# A helical minibinder on the surface of YbeY

The surface of endoribonuclease YbeY covered by this binder was a patchwork of loops and helices, with hydrophobic side chains lying among charged groups and exposed backbone. The 87-residue minibinder met it with its second and third helices.

Target sequence: MNYKIAPFVEPHYPIKKTLLRRAAEATLSTIKVKGKVEITISVIGDRKMRGLNREYCRVDEPTDVLAFPYSLQTGKPKEFITPPSKYLNLGDVIISYPQLIERAAKEDTLVDDMAKMLVVHGCLHLLGYEHEKPQDAQVMESLEDQILSSLS

Starting binder sequence: PSERELKEELFREIEELLREFEEVVREAGLEEDERFLAIKEFLENVGEHAVAASKDEGDAVGHLSAYVRFVGGWVESAEEVKAALNQ

Predicted complex (target, then binder):
């Protein structure tokens, strides 16, 4: 497998790691990412998410998903080179379970479907997709729809 | 500007960013480093998809813009490594 997806779910959140892995793999496959790449997906609570959002985005509130490209968030001196692993780390997708639940309820969407959407959204951000301008948003939304439709 | 003009500008920007990535890596003395060789190969592969998508999907500017942002992030990362090694 060319894709290494490392899902981490805090123990009390009932989200299956295989669901997270499949959503990330579908994103990479749809974009036709070649080569050995790695993405970490973490499902955490609001306290940790608020801390991350405050530290890296300067917003002192939790949010549902954050995406951190590897090089921007881990710039440790001397150790930019991963072990002789064949996998290029693209970065991290961080999801708040409480925010996921709140958004799923607000949009009348199944929790698992919302989780897939947040993973896809985060992974597309790691690949440079954005939604601030209308044309960019249209492309990103079209890809999200395509990827989510590919997941049964 | 026309869609054609925007695409041509984005292709030029991509070429400039890829050259900048290689130059920064060379200036850091890392042109033979396995990790940076893998990053270069990876950027080329993602670029092939962006070019193909720009021909077939009608959302060409959006896909090329995403690729520009993606490559730009890797150039920034390479600059940070170069700066750290100059300490």

Both the structures and the effect of every swap were inferred by computation, not measured. Each variant was made from the current lead and compared with it, beginning with the starting design.

## Polar contacts along helix 3

The binder swaps S77Y and E80R were predicted to strengthen binding. Ser77 had hydrogen-bonded to target Ser71, whereas the broader tyrosine lay against target Tyr70, Ser71 and Phe80. Binder Glu80 had only grazed Ser71, but arginine, a long hydrogen-bond donor, reached the backbone of target Ser71 and Gln73. Elsewhere, binder Asn45 bonded to the backbone of target Lys34, and binder Trp74 met Ser71. Either swap could have helped, and both entered the current lead.

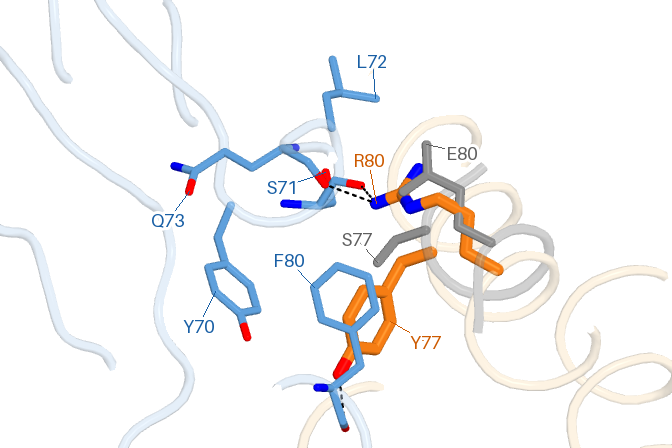
S77Y and E80R beside target Tyr70, Ser71, Gln73 and Phe80, with old side chains gray, new ones orange and target residues blue. In every panel, a dashed line is a polar contact in that particular model; a bond that most other predictions lack is treated as absent in the text.

With N45D and H63L, predicted affinity fell. Aspartate, lacking asparagine's donor group, lost the bond to the backbone of target Lys34. Leucine still touched target Tyr129 but gave up histidine's hydrogen bond to it, along with contact with target Val139 and Leu143. Binder Phe42 and His49 also lost contacts.

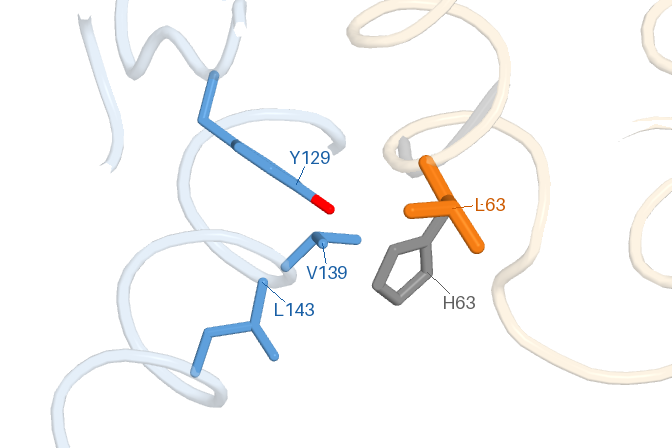
H63L beside target Tyr129, Val139 and Leu143.

## The target-facing side of helix 3

D59L with A66D was predicted to weaken binding sharply. Binder Asp59 had rested on target Val139, and Ala66 on target Gly128 and Tyr129. The variant could not be placed reliably, so its contacts were unknown, but burying a carboxylate where a methyl group had fitted was a plausible cost.

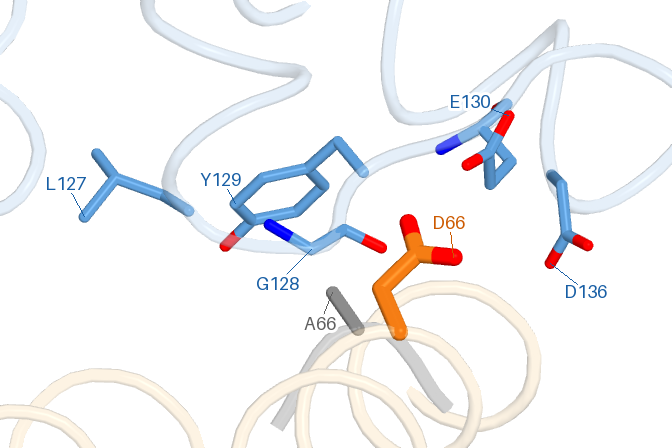
A66D laid onto the earlier design's pose, near target Gly128, Tyr129 and Asp136.

Combining F70D and L85V brought a steep fall in predicted affinity. Binder Phe70 had covered target Leu90 and Leu127, while Leu85 touched target Ile81. No dependable arrangement emerged. A charge would suit those leucines poorly, although its effect could not be separated from the shortening of binder residue 85.

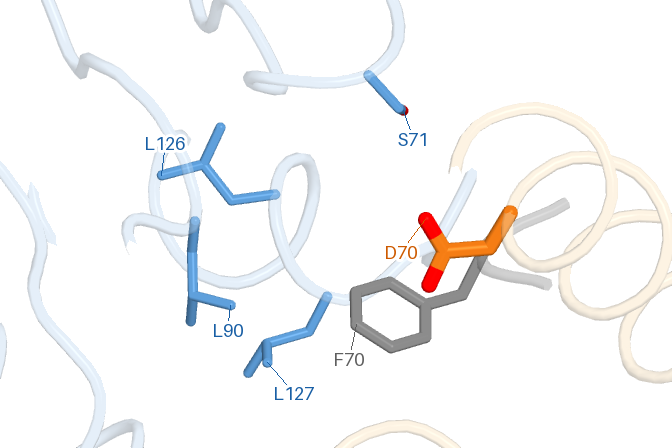
F70D beside target Leu90, Leu126 and Leu127.

The variant carrying A66G and R80P was predicted to diminish binding greatly, and its position on the target was uncertain. Glycine removed the methyl group that had met target Gly128 and Tyr129, and proline removed the donor to the backbone of target Ser71 and Gln73. Both residues also tend to destabilize helices.

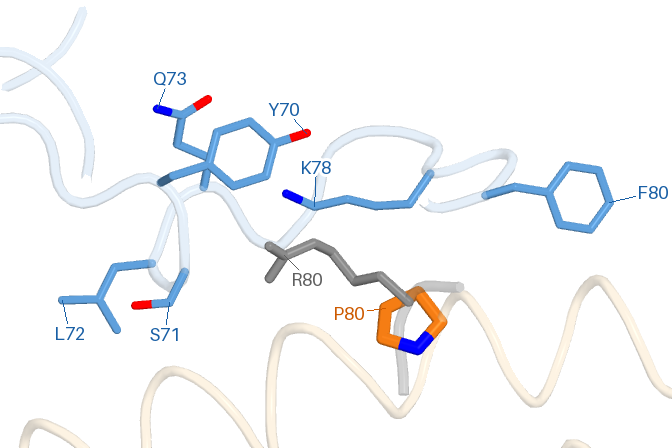
R80P beside target Ser71, Leu72 and Gln73.

For A66I with E76I, predicted affinity again dropped steeply, with no trustworthy model of the complex. Binder Glu76 had only skimmed target Leu72, whereas Ala66 sat against target Gly128 and Tyr129. Crowding by a branched side chain at position 66 seemed the likelier cause.

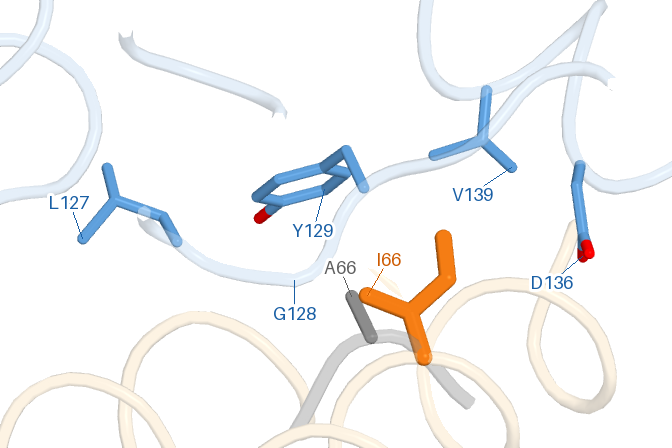
A66I laid onto the earlier design's pose, near target Leu127, Gly128 and Tyr129.

## Helix 2 and the target's loops

H49F and L85R together were predicted to boost binding substantially. Phenylalanine kept histidine's packing against target Ile31 while losing its backbone hydrogen bond. Arg85 made no lasting contact where leucine had met target Ile81, and binder Phe70 parted from target Leu90. These contacts did not explain the gain, though a nonpolar ring may have suited Ile31 better. Both swaps were carried forward.

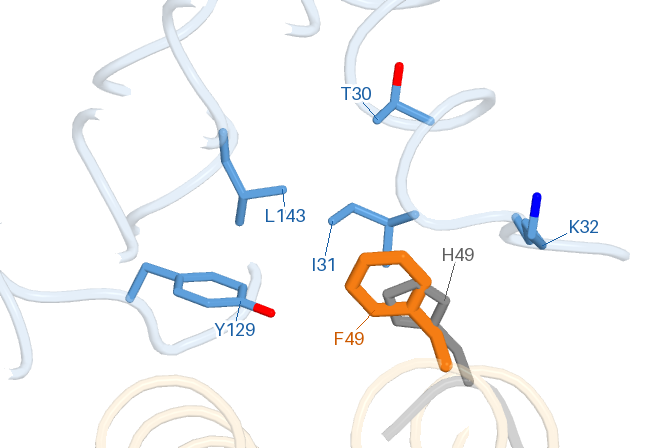
H49F beside target Ile31, Lys32 and Leu143.

With N45S and D59F, predicted affinity rose. In the current lead, Asn45 had simply rested against target Lys34; the smaller serine bonded to its backbone and also touched target Val33. Phe59 exchanged aspartate's hydrogen bond to target Gln138 for packing across Gln138 and Val139. This variant became the current lead.

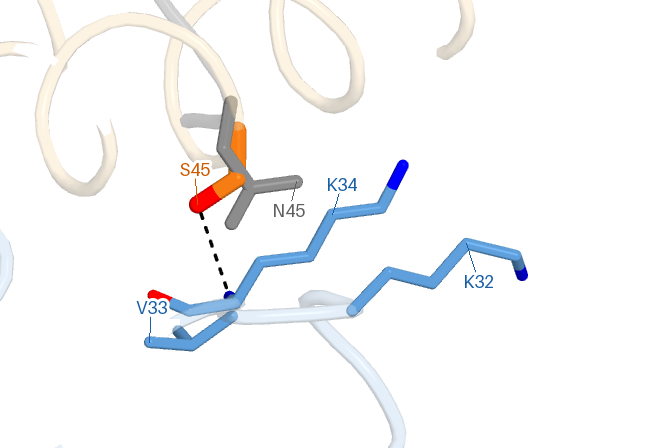
N45S beside target Lys32, Val33 and Lys34.

The pair I39R and E41K was predicted to weaken binding. Arg39 retained isoleucine's contact with target Leu88 and added a salt bridge to target Glu79, while Lys41 lost glutamate's faint contact with target Lys34 and Gly35. The bridge may not have repaid the cost of putting charge beside a leucine, or one lysine near another.

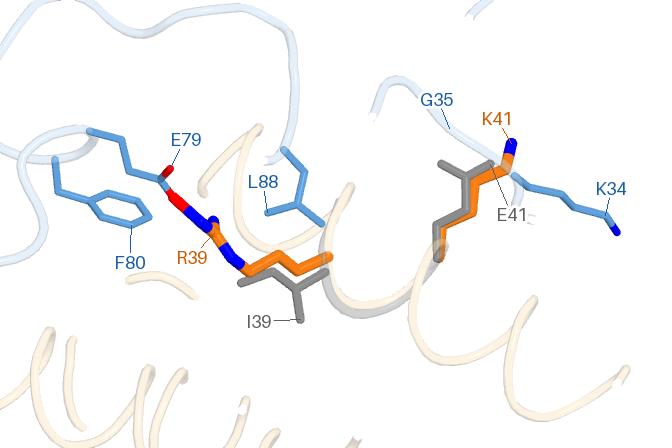
I39R and E41K beside target Lys34, Glu79 and Leu88.

## The target surface from Gly128 to Leu143

Predicted affinity fell when V61T accompanied R69H. Threonine made weaker contact with target Gln135 than valine had. His69 preserved the bond to the backbone of target Gly128 and added one to target Glu130, but lacked arginine's salt bridge to target Asp136. Binder His63 also left target Leu143. Arginine's reach and charge may have mattered more than the added bond.

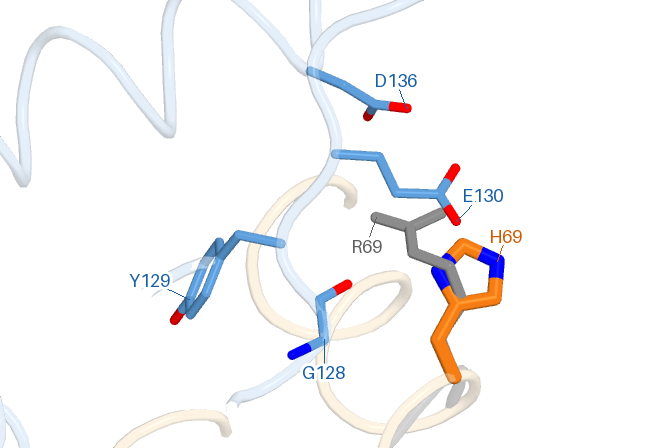
R69H beside target Gly128, Glu130 and Asp136.

R35E with F59D left predicted affinity essentially unchanged. Binder Arg35 had no consistent partner, and glutamate merely brushed target Tyr70 and Leu88. Asp59 kept contact with target Val139 but not Gln138. Unless the swaps offset each other, the ring at position 59 contributed little. The current lead was retained.

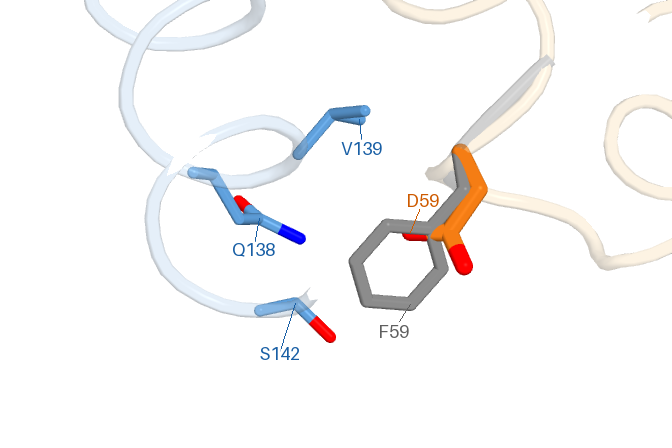
F59D beside target Gln138, Val139 and Ser142.

F59G and H63M were predicted to diminish binding. Glycine gave up nearly all the packing against target Gln138 and Val139. Methionine, like histidine, touched target Tyr129, Val139 and Leu143, yet formed no hydrogen bond to the tyrosine. Filling that space may therefore have been insufficient, although glycine could also have loosened the helix.

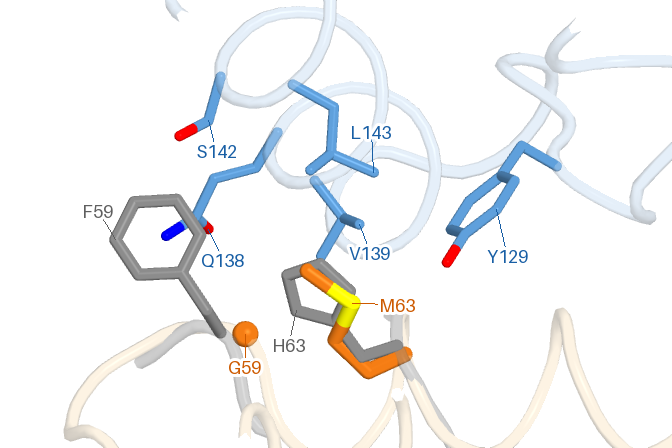
H63M and F59G beside target Tyr129, Gln138, Val139 and Leu143.

## Across both binder helices

With S45M and F70V, predicted affinity fell sharply and the binder shifted on the target. Ser45 had fitted against target Val33 and Lys34, but methionine ended up grazing target Leu88. Val70 lost phenylalanine's contact with target Leu127 and scarcely reached target Ser71. Binder Ile39, Phe42 and Phe49 lost contacts too, suggesting that added bulk at one site, missing bulk at the other, or both had upset the fit.

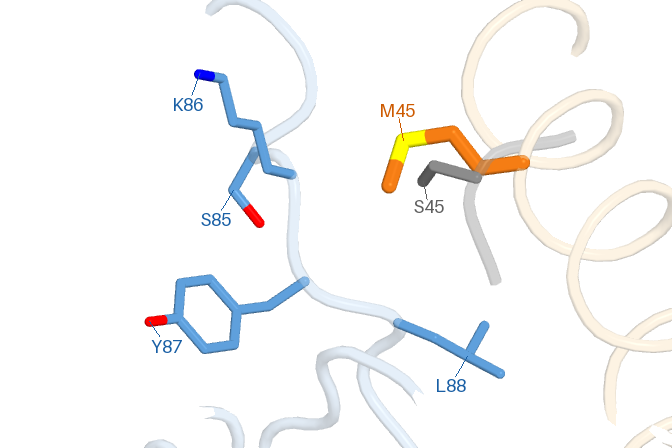
S45M near target Lys86, Tyr87 and Leu88, with the old binder laid onto the new pose.

E41K paired with H63I was predicted to weaken binding severely, leaving no credible placement. Binder Glu41 had lain at the fringe, near target Lys34 and Gly35, while His63 had both packed against and bonded to target Tyr129. Isoleucine could not supply that bond, and its branching may have fitted poorly.

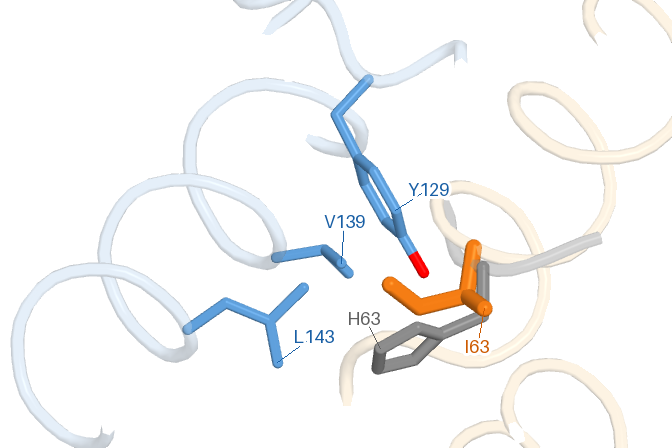
H63I laid onto the earlier design's pose, near target Tyr129, Val139 and Leu143.

F49H and R69H produced a large fall in predicted affinity. His49 touched target Ile31 but missed Leu143, which phenylalanine reached in the current lead. His69 kept the bond to target Gly128 while losing contact with Glu130 and Asp136, and binder Val61 left target Gln135. The earlier variant containing R69H had suffered less, which suggested a real contribution from Phe49.

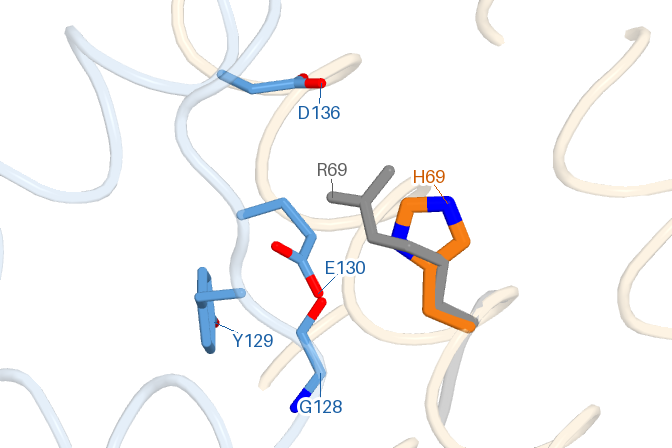
R69H beside target Gly128, Tyr129, Glu130 and Asp136.

F49L with F59D was predicted to diminish binding. Leucine only skimmed target Ile31 and Lys32, where the ring had spanned Ile31 and Leu143. Asp59 again touched just target Val139, and binder Ser45 lost target Val33, though other contacts appeared elsewhere. Since F59D had been tolerated alongside R35E, the missing ring at position 49 was the more probable cause.

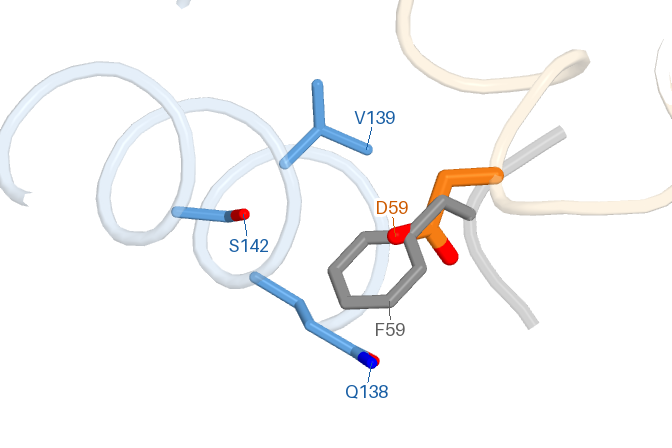
F59D near target Gln138, Val139 and Ser142.

When E41T was combined with G62H, predicted affinity dropped steeply and the complex could not be modelled reliably. Binder Glu41 had made only glancing contacts. Gly62 had lain just within reach of target Gln135, Asp136 and Val139, possibly leaving no room for a ring.

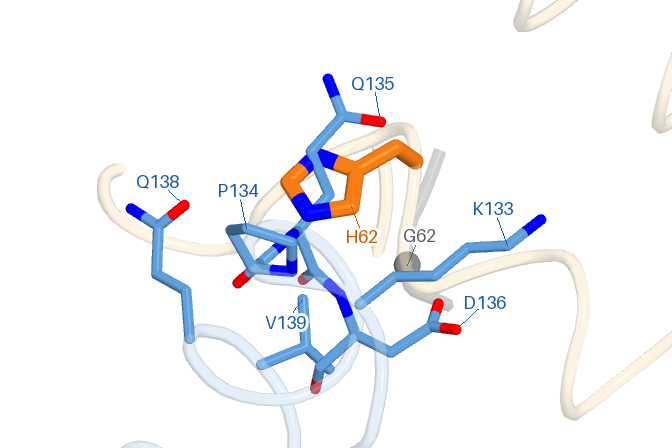
G62H laid onto the earlier design's pose, near target Gln135, Asp136 and Val139.

## The whole interface

The best design carried N45S, H49F, D59F, S77Y, E80R and L85R, and was predicted to bind far more strongly than the starting design.

Final binder sequence: PSERELKEELFREIEELLREFEEVVREAGLEEDERFLAIKEFLESVGEFAVAASKDEGFAVGHLSAYVRFVGGWVEYAERVKAARNQ

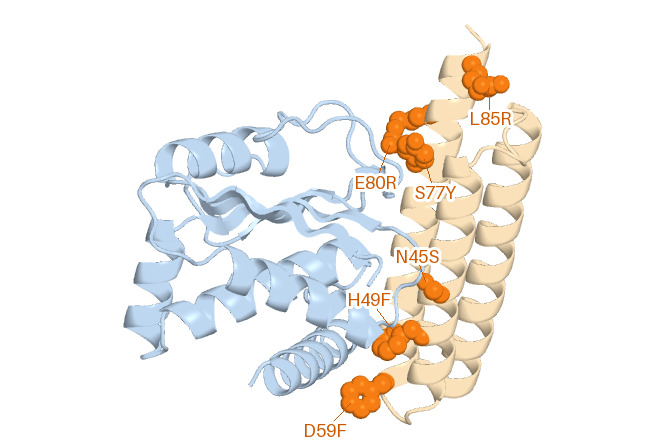
The final complex, with the target pale blue, the binder pale orange and side chains that differ from the start as orange spheres.

On binder helix 2, the predictions favored hydrophobic side chains: Ile39 against target Leu88, and Phe49 across target Ile31 and Leu143. Binder Phe42, never varied, covered target Val33, Val37 and nearby leucines, while the small donor Ser45 suited the backbone of target Lys34.

On helix 3, they favored His63 for packing and hydrogen bonding at target Tyr129, the long, positive Arg69 for target Asp136, and the aromatic Phe70 for target Leu127. Small residues appeared to suit binder positions 62 and 66. Farther along, binder Trp74 and Tyr77 laid rings against target Tyr70 and Ser71, with Arg80 bonding to the adjoining target backbone. Binder positions 35 and 59 seemed more permissive.

Because the swaps came in pairs, these individual preferences remained inferences. The predictions argued against bulk at binder positions 45, 62 and 66, negative charge at 66 or 70, nonpolar replacements for His63, shrinking Phe49 or Phe70, and introducing glycine or proline into helix 3.